# An antibody Fv against the molybdopterin synthase sulfur carrier subunit

The target was the bacterial molybdopterin synthase sulfur carrier subunit, a small protein that delivers sulfur for molybdenum cofactor synthesis. The site spanned two helices and adjoining loops. All structures and binding changes here were computed, and none was checked by experiment.

Target sequence: MRIHIKYLVNIRELTGKKQEYVDFPNSSTLKDFADWLQEQYALVLPSRSIMTLLNGKNWNCYPEKIATKVQDGDEIVLFPPISGG

Starting Fv, numbered sequentially along each chain: VH: DVQLQESGPSLVKPSQTLSLTCSVTGDSVTSRPWSWIRKFPGNRLEYMGYVLRSGITRYNPSLKSRISITRDTSKNQYYLDLNSVTTEDTATYYCANLAGSYWGQGTLVTVSA VL: DIVLTQSPATLSVTPGNSVSLSCRASQSVEDNLHWYQQKSHESPRLLIKYASKLESGIPSRFRGRGRGTRFRLSINSVETEDFGMYFCQQRYEDPYTFGGGTKLEIK

Predicted starting complex, target first:
């Protein structure tokens, strides 16, 4: 299955890309995505410095959280926390 | 089929720069993060640093002003330069991908007068 | 730096018996703890990634568990090829660090 990943703001500098499409095995989860992300970019999720949306929703809002399965055509967006001072 | 091979001198004099090459086959040097790791006499492993896919480098603070990791995409190689070596830098040096699934065979570098 | 403390330093075992190796982190590394085997004159070999995920090609007698600060590597029915050094590694925060190792030797 193919997932669209977008990197916003300073995350682009950490990955060197503003977006990419990545193939994952069927039945992959957000945990598998997090592990992949670390292997590619040395970025550790979850992180206080990186927000993660699955299809526009913070992953924490899903019942299974990081164990949430991803589907073909899903979009993951990574960006820094929006300001709090 | 990813393979890594270290090359470089086996003997370096104190105060000189240790320069090693890792040749990568079966993958692009820009397709994943690549690392240098060394093993001292006495079986202590040290993660020296790595280069991200973006080209950003991260170095162990214990080595910070002495270490440089660079890449050459046309040769599909990445490099370690360690400045101002002492006998305490005598170790077996490994190249590896960041995740640790592929390792070179290692090269012993002795620092001796 | 996150310090990883491995125990015991040496573990003697008769082939066919099972063993468990310990790795303790000075602070939580969540599941970002990985296990390597290194035999004499060989490169490290990744066994377990992310505390409990078996690396492709590694025999199922190897099993990892743990989260946070306490981790174990189990080897069911040790075989003669299993003797050597075992290292844990954290990749939770820079600089990445290794444990001091456990030597698994024949009893």
């Amino acid at each position: 299955m193919r997932i669209h990943i977008k990197y916003l703001v300073n995350i682009r500098e950490l990955t060197g890309k503003k977006q990419e499409y990545v193939d994952f095995p069927n039945s992959s989860t957000l945990k598998d995505f997090a592990d992949w992300l670390q292997e590619q970019y040395a970025l550790v999720l979850p992180s206080r410095s990186i927000m993660t949306l699955l299809n526009g929703k913070n992953w924490n809002c899903y019942p299974e959280k990081i164990a949430t399965k991803v589907q073909d055509g899903d979009e993951i967006v990574l960006f820094p926390p929006i300001s709090g001072g | 089929d990813v393979q890594l091979q270290e090359s470089g001198p086996s003997l370096v004099k104190p105060s000189q720069t240790l320069s090693l090459t890792c040749s990568v086959t079966g993958d692009s040097v820009t397709s994943r993060p690549w690392s240098w790791i060394r093993k001292f006499p006495g079986n202590r492993l040290e993660y020296m640093g790595y280069v991200l896919r973006s080209g950003i480098t991260r170095y162990n603070p214990s080595l910070k002003s002495r270490i440089s990791i660079t890449r050459d995409t046309s040769k599909n190689q990445y490099y370690l330069d360690l400045n101002s070596v002492t006998t305490e830098d005598t170790a077996t040096y490994y190249c590896a991908n960041l995740a640790g699934s592929y390792w070179g065979q290692g090269t012993l570098v002795t620092v001796s007068a | 730096d996150i310090v990883l403390t491995q125990s015991p330093a040496t573990l003697s075992v008769t082939p066919g018996n099972s063993v468990s190796l310990s790795c303790r982190a000075s602070q939580s590394v969540e599941d970002n703890l990985h296990w390597y085997q290194q035999k004499s004159h060989e490169s490290p070999r990744l066994l377990i990634k992310y505390a409990s995920k078996l690396e492709s090609g590694i025999p199922s007698r190897f099993r990892g568990r743990g989260r946070g600060t306490r981790f174990r590597l189990s080897i069911n029915s040790v075989e003669t090829e299993d003797f050597g050094m075992y290292f844990c590694q954290q990749r939770y925060e820079d600089p990445y660090t290794f444990g001091g190792g456990t030597k698994l030797e024949i009893k």

## CDR-H2 and the light-chain loops

The first design carried light R91Y. Arg91 had lain against target Gln38 and hydrogen bonded to it through its own backbone. The design underperformed the start in silico and could not be placed reliably on the target. A rigid ring may have fitted less readily than flexible arginine.

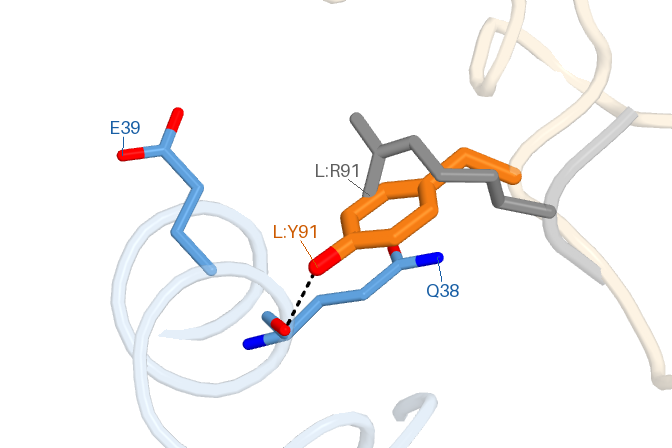
Light R91Y with target Gln38 and Glu39, the old side chain in gray, the new in orange and the target in blue. Dashes in these pictures mark polar contacts in a single prediction; the text goes by what most predictions agree on, which may be fewer bonds.

Next came heavy L52P + light N32H, where Leu52 had rested on target Tyr41 and Asn32 had hydrogen bonded to target Gln38. A weaker binder than the start was expected, with no dependable pose. Proline may have distorted CDR-H2, but the two effects could not be separated.

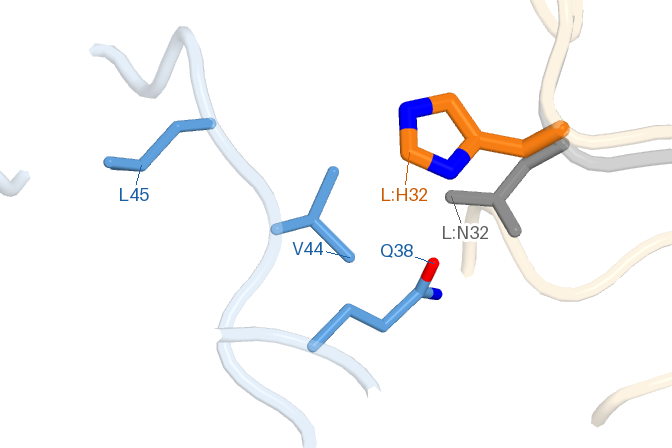
Light N32H with target Gln38, Val44 and Leu45.

Heavy I56V + light K53R altered an isoleucine touching target Leu14 and a lysine that formed salt bridges with target Asp32 and Asp35, near Lys31. Conservative as it was, the pair underperformed in silico. Its placement was too uncertain to show why.

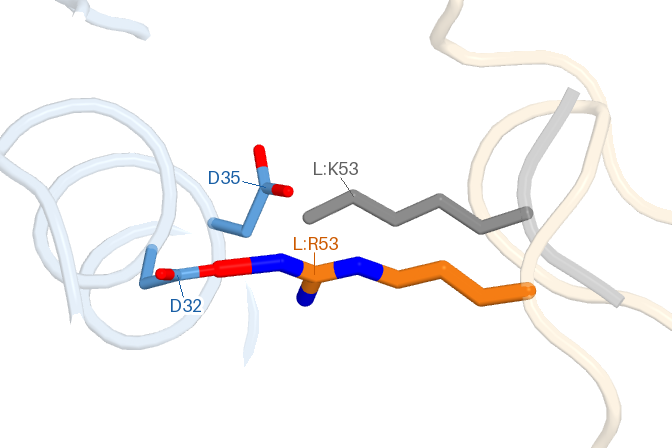
Light K53R with target Asp32 and Asp35.

Heavy R53Q replaced an arginine that paired with target Glu20, sat close to the like-charged Lys17, and both packed and hydrogen bonded against Gln40 and Tyr41. This design far outperformed the start in silico and became the running best. Gln53 kept the packing and bonded to the Gln40 backbone, while heavy Ser31 gained a bond to Gln40. Relief from repulsion by Lys17 may have outweighed the lost salt bridge.

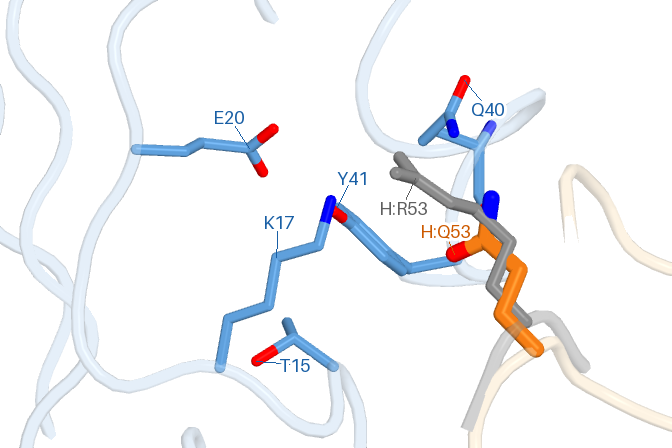
Heavy R53Q with target Lys17, Glu20, Gln40 and Tyr41.

## CDR-L2 and CDR-H1

In light E30M + Y50R, Glu30 had no lasting target contact, whereas Tyr50 lay across target Asp35 and Glu39, bonding to the backbone of the first and to the second. The result was expected to be a weaker binder than the running best. Met30 reached target Pro46, Arg50 paired with Asp35 and bonded to the Leu45 backbone, and light Lys49 paired with Glu39. Light Arg91, however, lost its side-chain hold on Gln38, which may have cost more than these contacts returned.

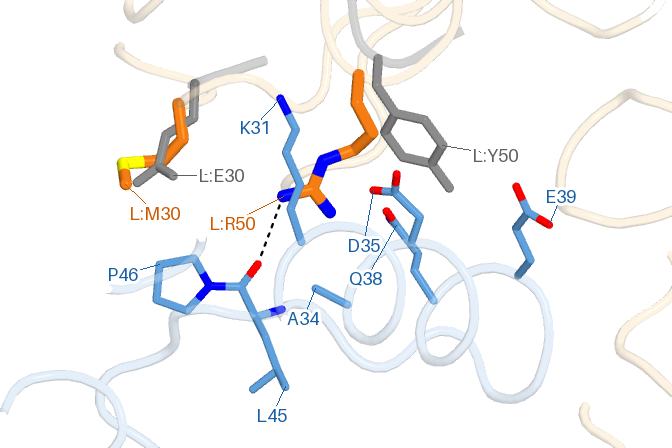
Light E30M + Y50R with target Asp35, Gln38, Glu39, Leu45 and Pro46.

Heavy S31W changed the serine whose backbone bonded to target Gln40. It underperformed the running best in silico by a wide margin. Trp31 only grazed Gln40 and the bond was gone, despite small gains elsewhere. The bulky indole perhaps shifted the loop without finding a surface to cover.

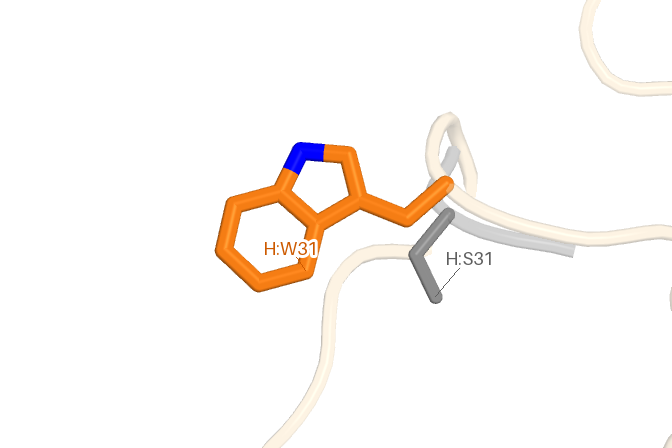
Heavy S31W, with no target residue near enough to be drawn.

Heavy I56V + light Y50H revisited the isoleucine on target Leu14 and the tyrosine across Asp35 and Glu39. Expected to be a much stronger binder, this design became the running best. Val56 made no steady contact, but His50 packed against and hydrogen bonded to both acids, and light Lys49 paired with Glu39. Light Asn32 lost its bond to Gln38. The compact, polar imidazole plausibly suited the acidic patch, although this design alone could not apportion the credit.

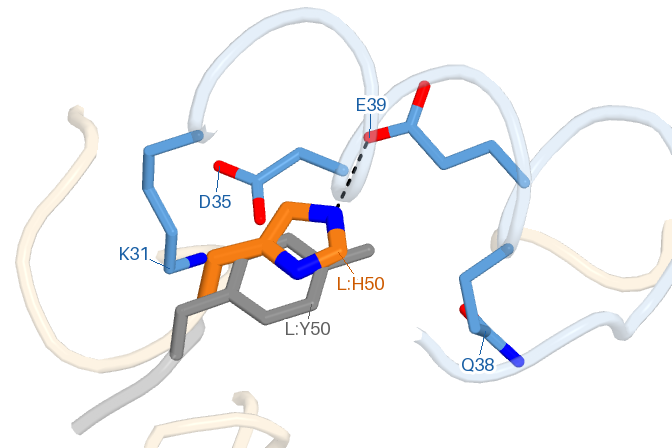
Light Y50H with target Lys31, Asp35, Gln38 and Glu39.

## Light position 32 and its neighbours

Heavy S31I + light N32D replaced the serine bonded to target Gln40 and an asparagine that now only brushed Gln38 and Val44. The design badly underperformed the running best in silico and gave no trustworthy pose. Bulk at heavy 31 and a negative charge near target Asp35 were both possible causes.

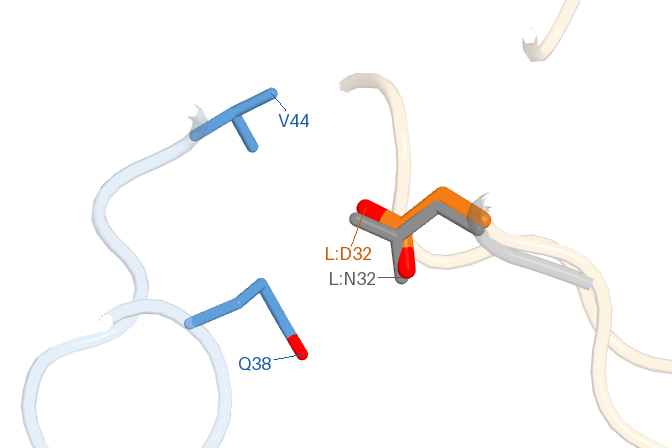
Light N32D laid onto the earlier design's pose, with target Gln38 and Val44.

Light N32Y changed that loosely engaged asparagine alone. Predicted binding was essentially unchanged, and the running best stood. Tyr32 covered target Gln38 and Val44 and bonded to the Leu45 backbone, so there was room for a ring, but the contacts did not explain the lack of gain.

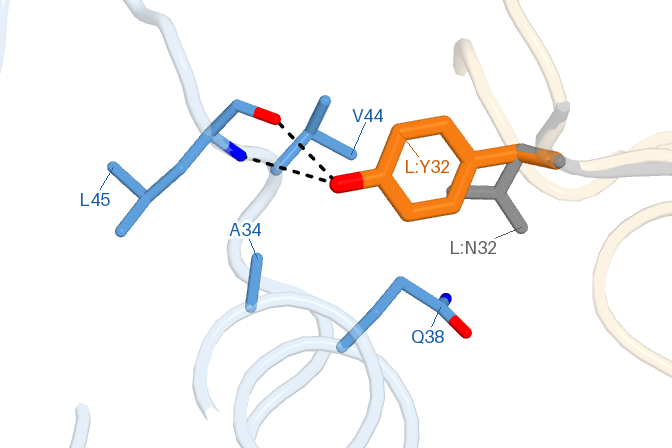
Light N32Y with target Ala34, Gln38, Val44 and Leu45.

Light N32Y + H50Y repeated that replacement and restored tyrosine where histidine had bonded to target Asp35 and Glu39. A much weaker binder than the running best was expected. Tyr32 made the same contacts as before, but Tyr50 bonded to the Asp35 backbone instead of its side chain, and the light Lys49 salt bridge and a bond from light Tyr96 to Gln38 disappeared. Since N32Y alone was neutral, the comparison pointed to His50 as important, though two nearby tyrosines may also have crowded each other.

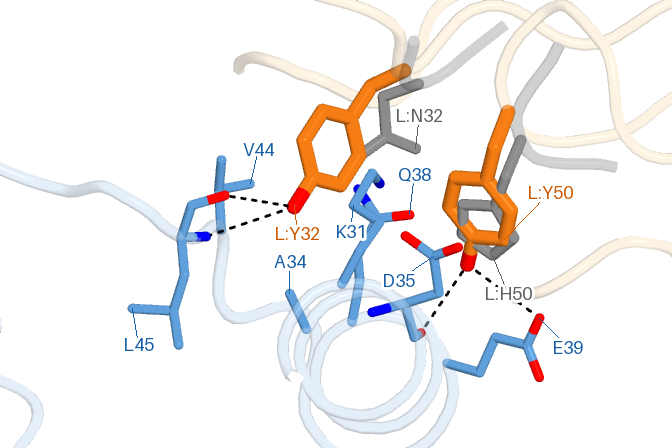
Light N32Y + H50Y with target Asp35, Gln38, Glu39, Val44 and Leu45.

Light N32D + R91Y combined the asparagine beside target Gln38 and Val44 with the arginine holding Gln38 through packing and hydrogen bonds. In silico it greatly underperformed the running best. The Fv adopted a different pose, with Asp32 pairing with target Arg12 and Tyr91 leaning on it. Losing a positive charge and adding a negative one probably disfavored the original acidic site.

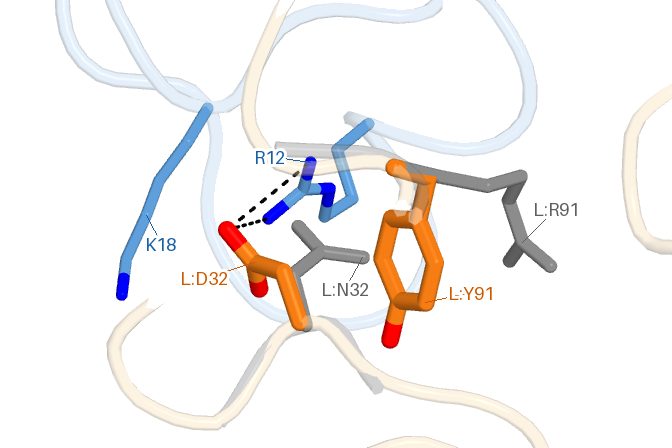
Light N32D + R91Y with target Arg12 and Lys18, the old binder laid onto the new pose.

## The heavy-chain edge and the light-chain face

In heavy S54Q + light Y96R, Ser54 had bonded to the backbone of target Glu13 and Leu14, and Tyr96 to Gln38. This design was expected to be a far weaker binder than the running best, and its pose was unresolved. Glutamine may have been too long for serine's close approach, or Arg96 unwelcome near light Arg91.

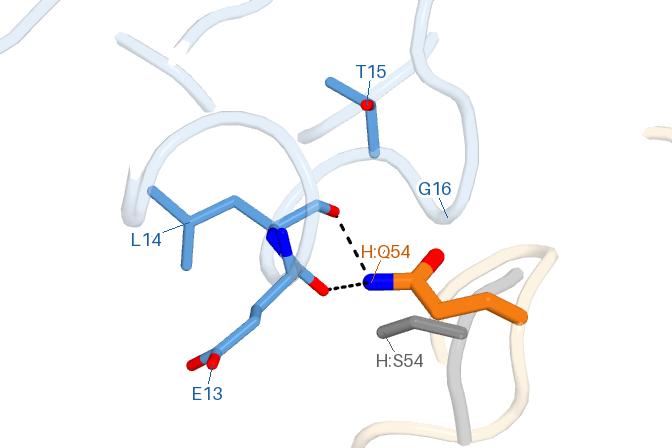
Heavy S54Q with target Glu13, Leu14, Thr15 and Gly16.

Heavy P33F + light Y92L exchanged residues resting on target Gln40 and Val44, respectively. It underperformed the running best severely in silico, with no credible placement. Phenylalanine may have crowded the helix end, though losing the Tyr92 ring could equally have mattered.

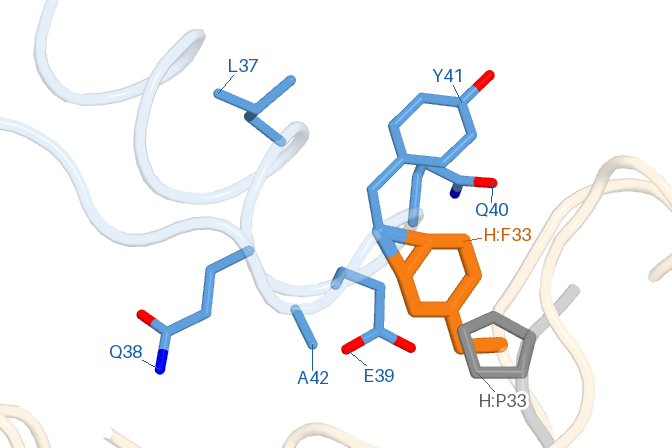
Heavy P33F with target Gln38, Glu39, Gln40, Tyr41 and Ala42.

Heavy P33A + light N32R again replaced the proline on target Gln40, along with the asparagine skimming Gln38 and Val44. The pair outperformed the running best in silico and took its place. Ala33 scarcely met Gln40, while Arg32 paired with Asp35 and bonded to the Leu45 backbone, despite nearby Lys31. Heavy Leu98 gained contact with Ala42, but the bonds from heavy Ser31 to Gln40 and light His50 to Asp35 were lost. Tyr32 had reached Leu45 without benefit, so the salt bridge was a plausible contributor, though neither replacement was tested alone.

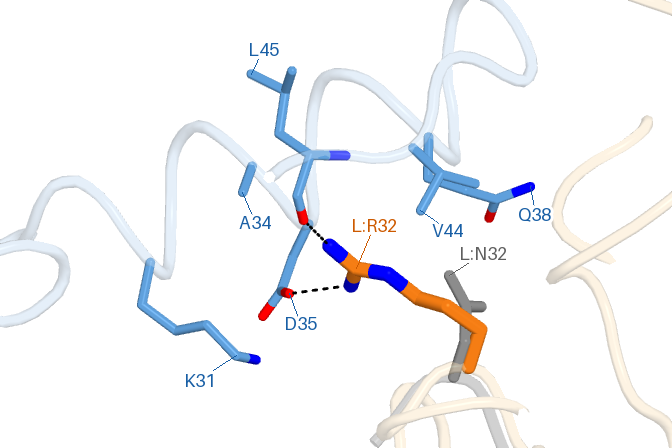
Light N32R with target Lys31, Asp35, Gln38, Val44 and Leu45.

Light Y96L removed a hydroxyl bonded to target Gln38. The design performed about level with the running best in silico and was not kept. Leu96 made no steady contact, but light Arg32 settled against Gln38, and heavy Leu52 and Leu98 reached target Leu14 and Tyr41, possibly compensating.

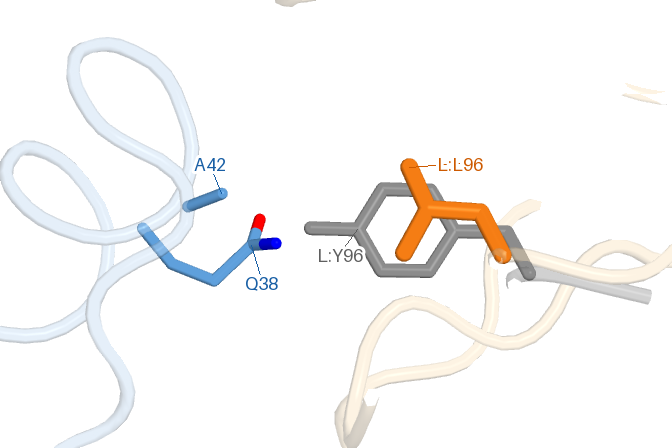
Light Y96L with target Gln38 and Ala42.

Light D31T + K53L neutralized two charges: Asp31 had paired with target Lys31 while lying near Asp35, and Lys53 had bridged Asp32 and Asp35. The expectation was a weaker binder than the running best. Thr31 merely rested on Lys31 and Leu53 hardly reached Asp35, so the lost salt bridges were the likely cost.

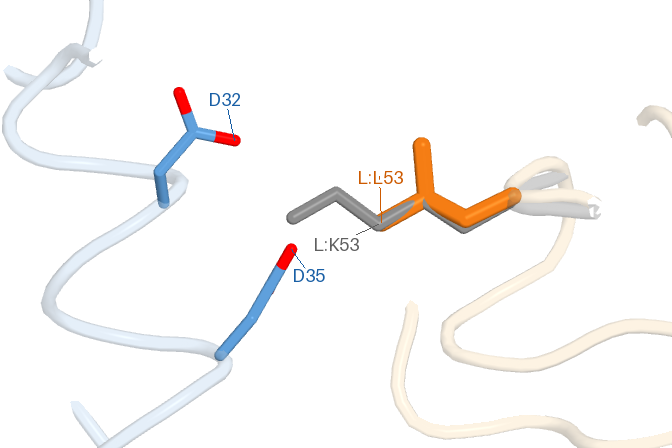
Light K53L with target Asp32 and Asp35.

## The whole interface

The best design carried heavy P33A + R53Q + I56V and light N32R + Y50H. It had a confidently modelled interface and was expected to be a much stronger binder than the start.

Final sequence: VH: DVQLQESGPSLVKPSQTLSLTCSVTGDSVTSRAWSWIRKFPGNRLEYMGYVLQSGVTRYNPSLKSRISITRDTSKNQYYLDLNSVTTEDTATYYCANLAGSYWGQGTLVTVSA VL: DIVLTQSPATLSVTPGNSVSLSCRASQSVEDRLHWYQQKSHESPRLLIKHASKLESGIPSRFRGRGRGTRFRLSINSVETEDFGMYFCQQRYEDPYTFGGGTKLEIK

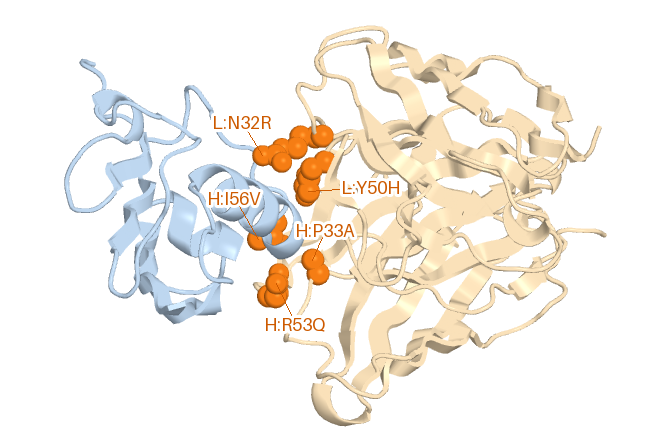
The final complex, with the target pale blue, the binder pale orange and side chains differing from the start as orange spheres.

The predictions favored a light chain that complemented the charges of the target helix: Lys53 at Asp32 and Asp35, Arg32 at Asp35, Lys49 and a compact His50 at Glu39, and Asp31 opposite Lys31. Light Arg91 held Gln38 and Tyr92 covered Val44, while the Tyr96 bond appeared dispensable.

On the heavy chain, they favored neutral, polar Gln53 beside target Gln40 and Tyr41, with a small Ser54 against the Glu13 and Leu14 backbone. Heavy Tyr50, Leu52 and Leu98 supplied nonpolar packing on target Tyr41 and Ala42.

They disfavored arginine at heavy 53, tryptophan at heavy 31, and tyrosine at light 50 or 91. With less certainty, because these came only in pairs, they also argued against bulk at heavy 33, aspartate at light 32 and removing the light-chain salt bridges.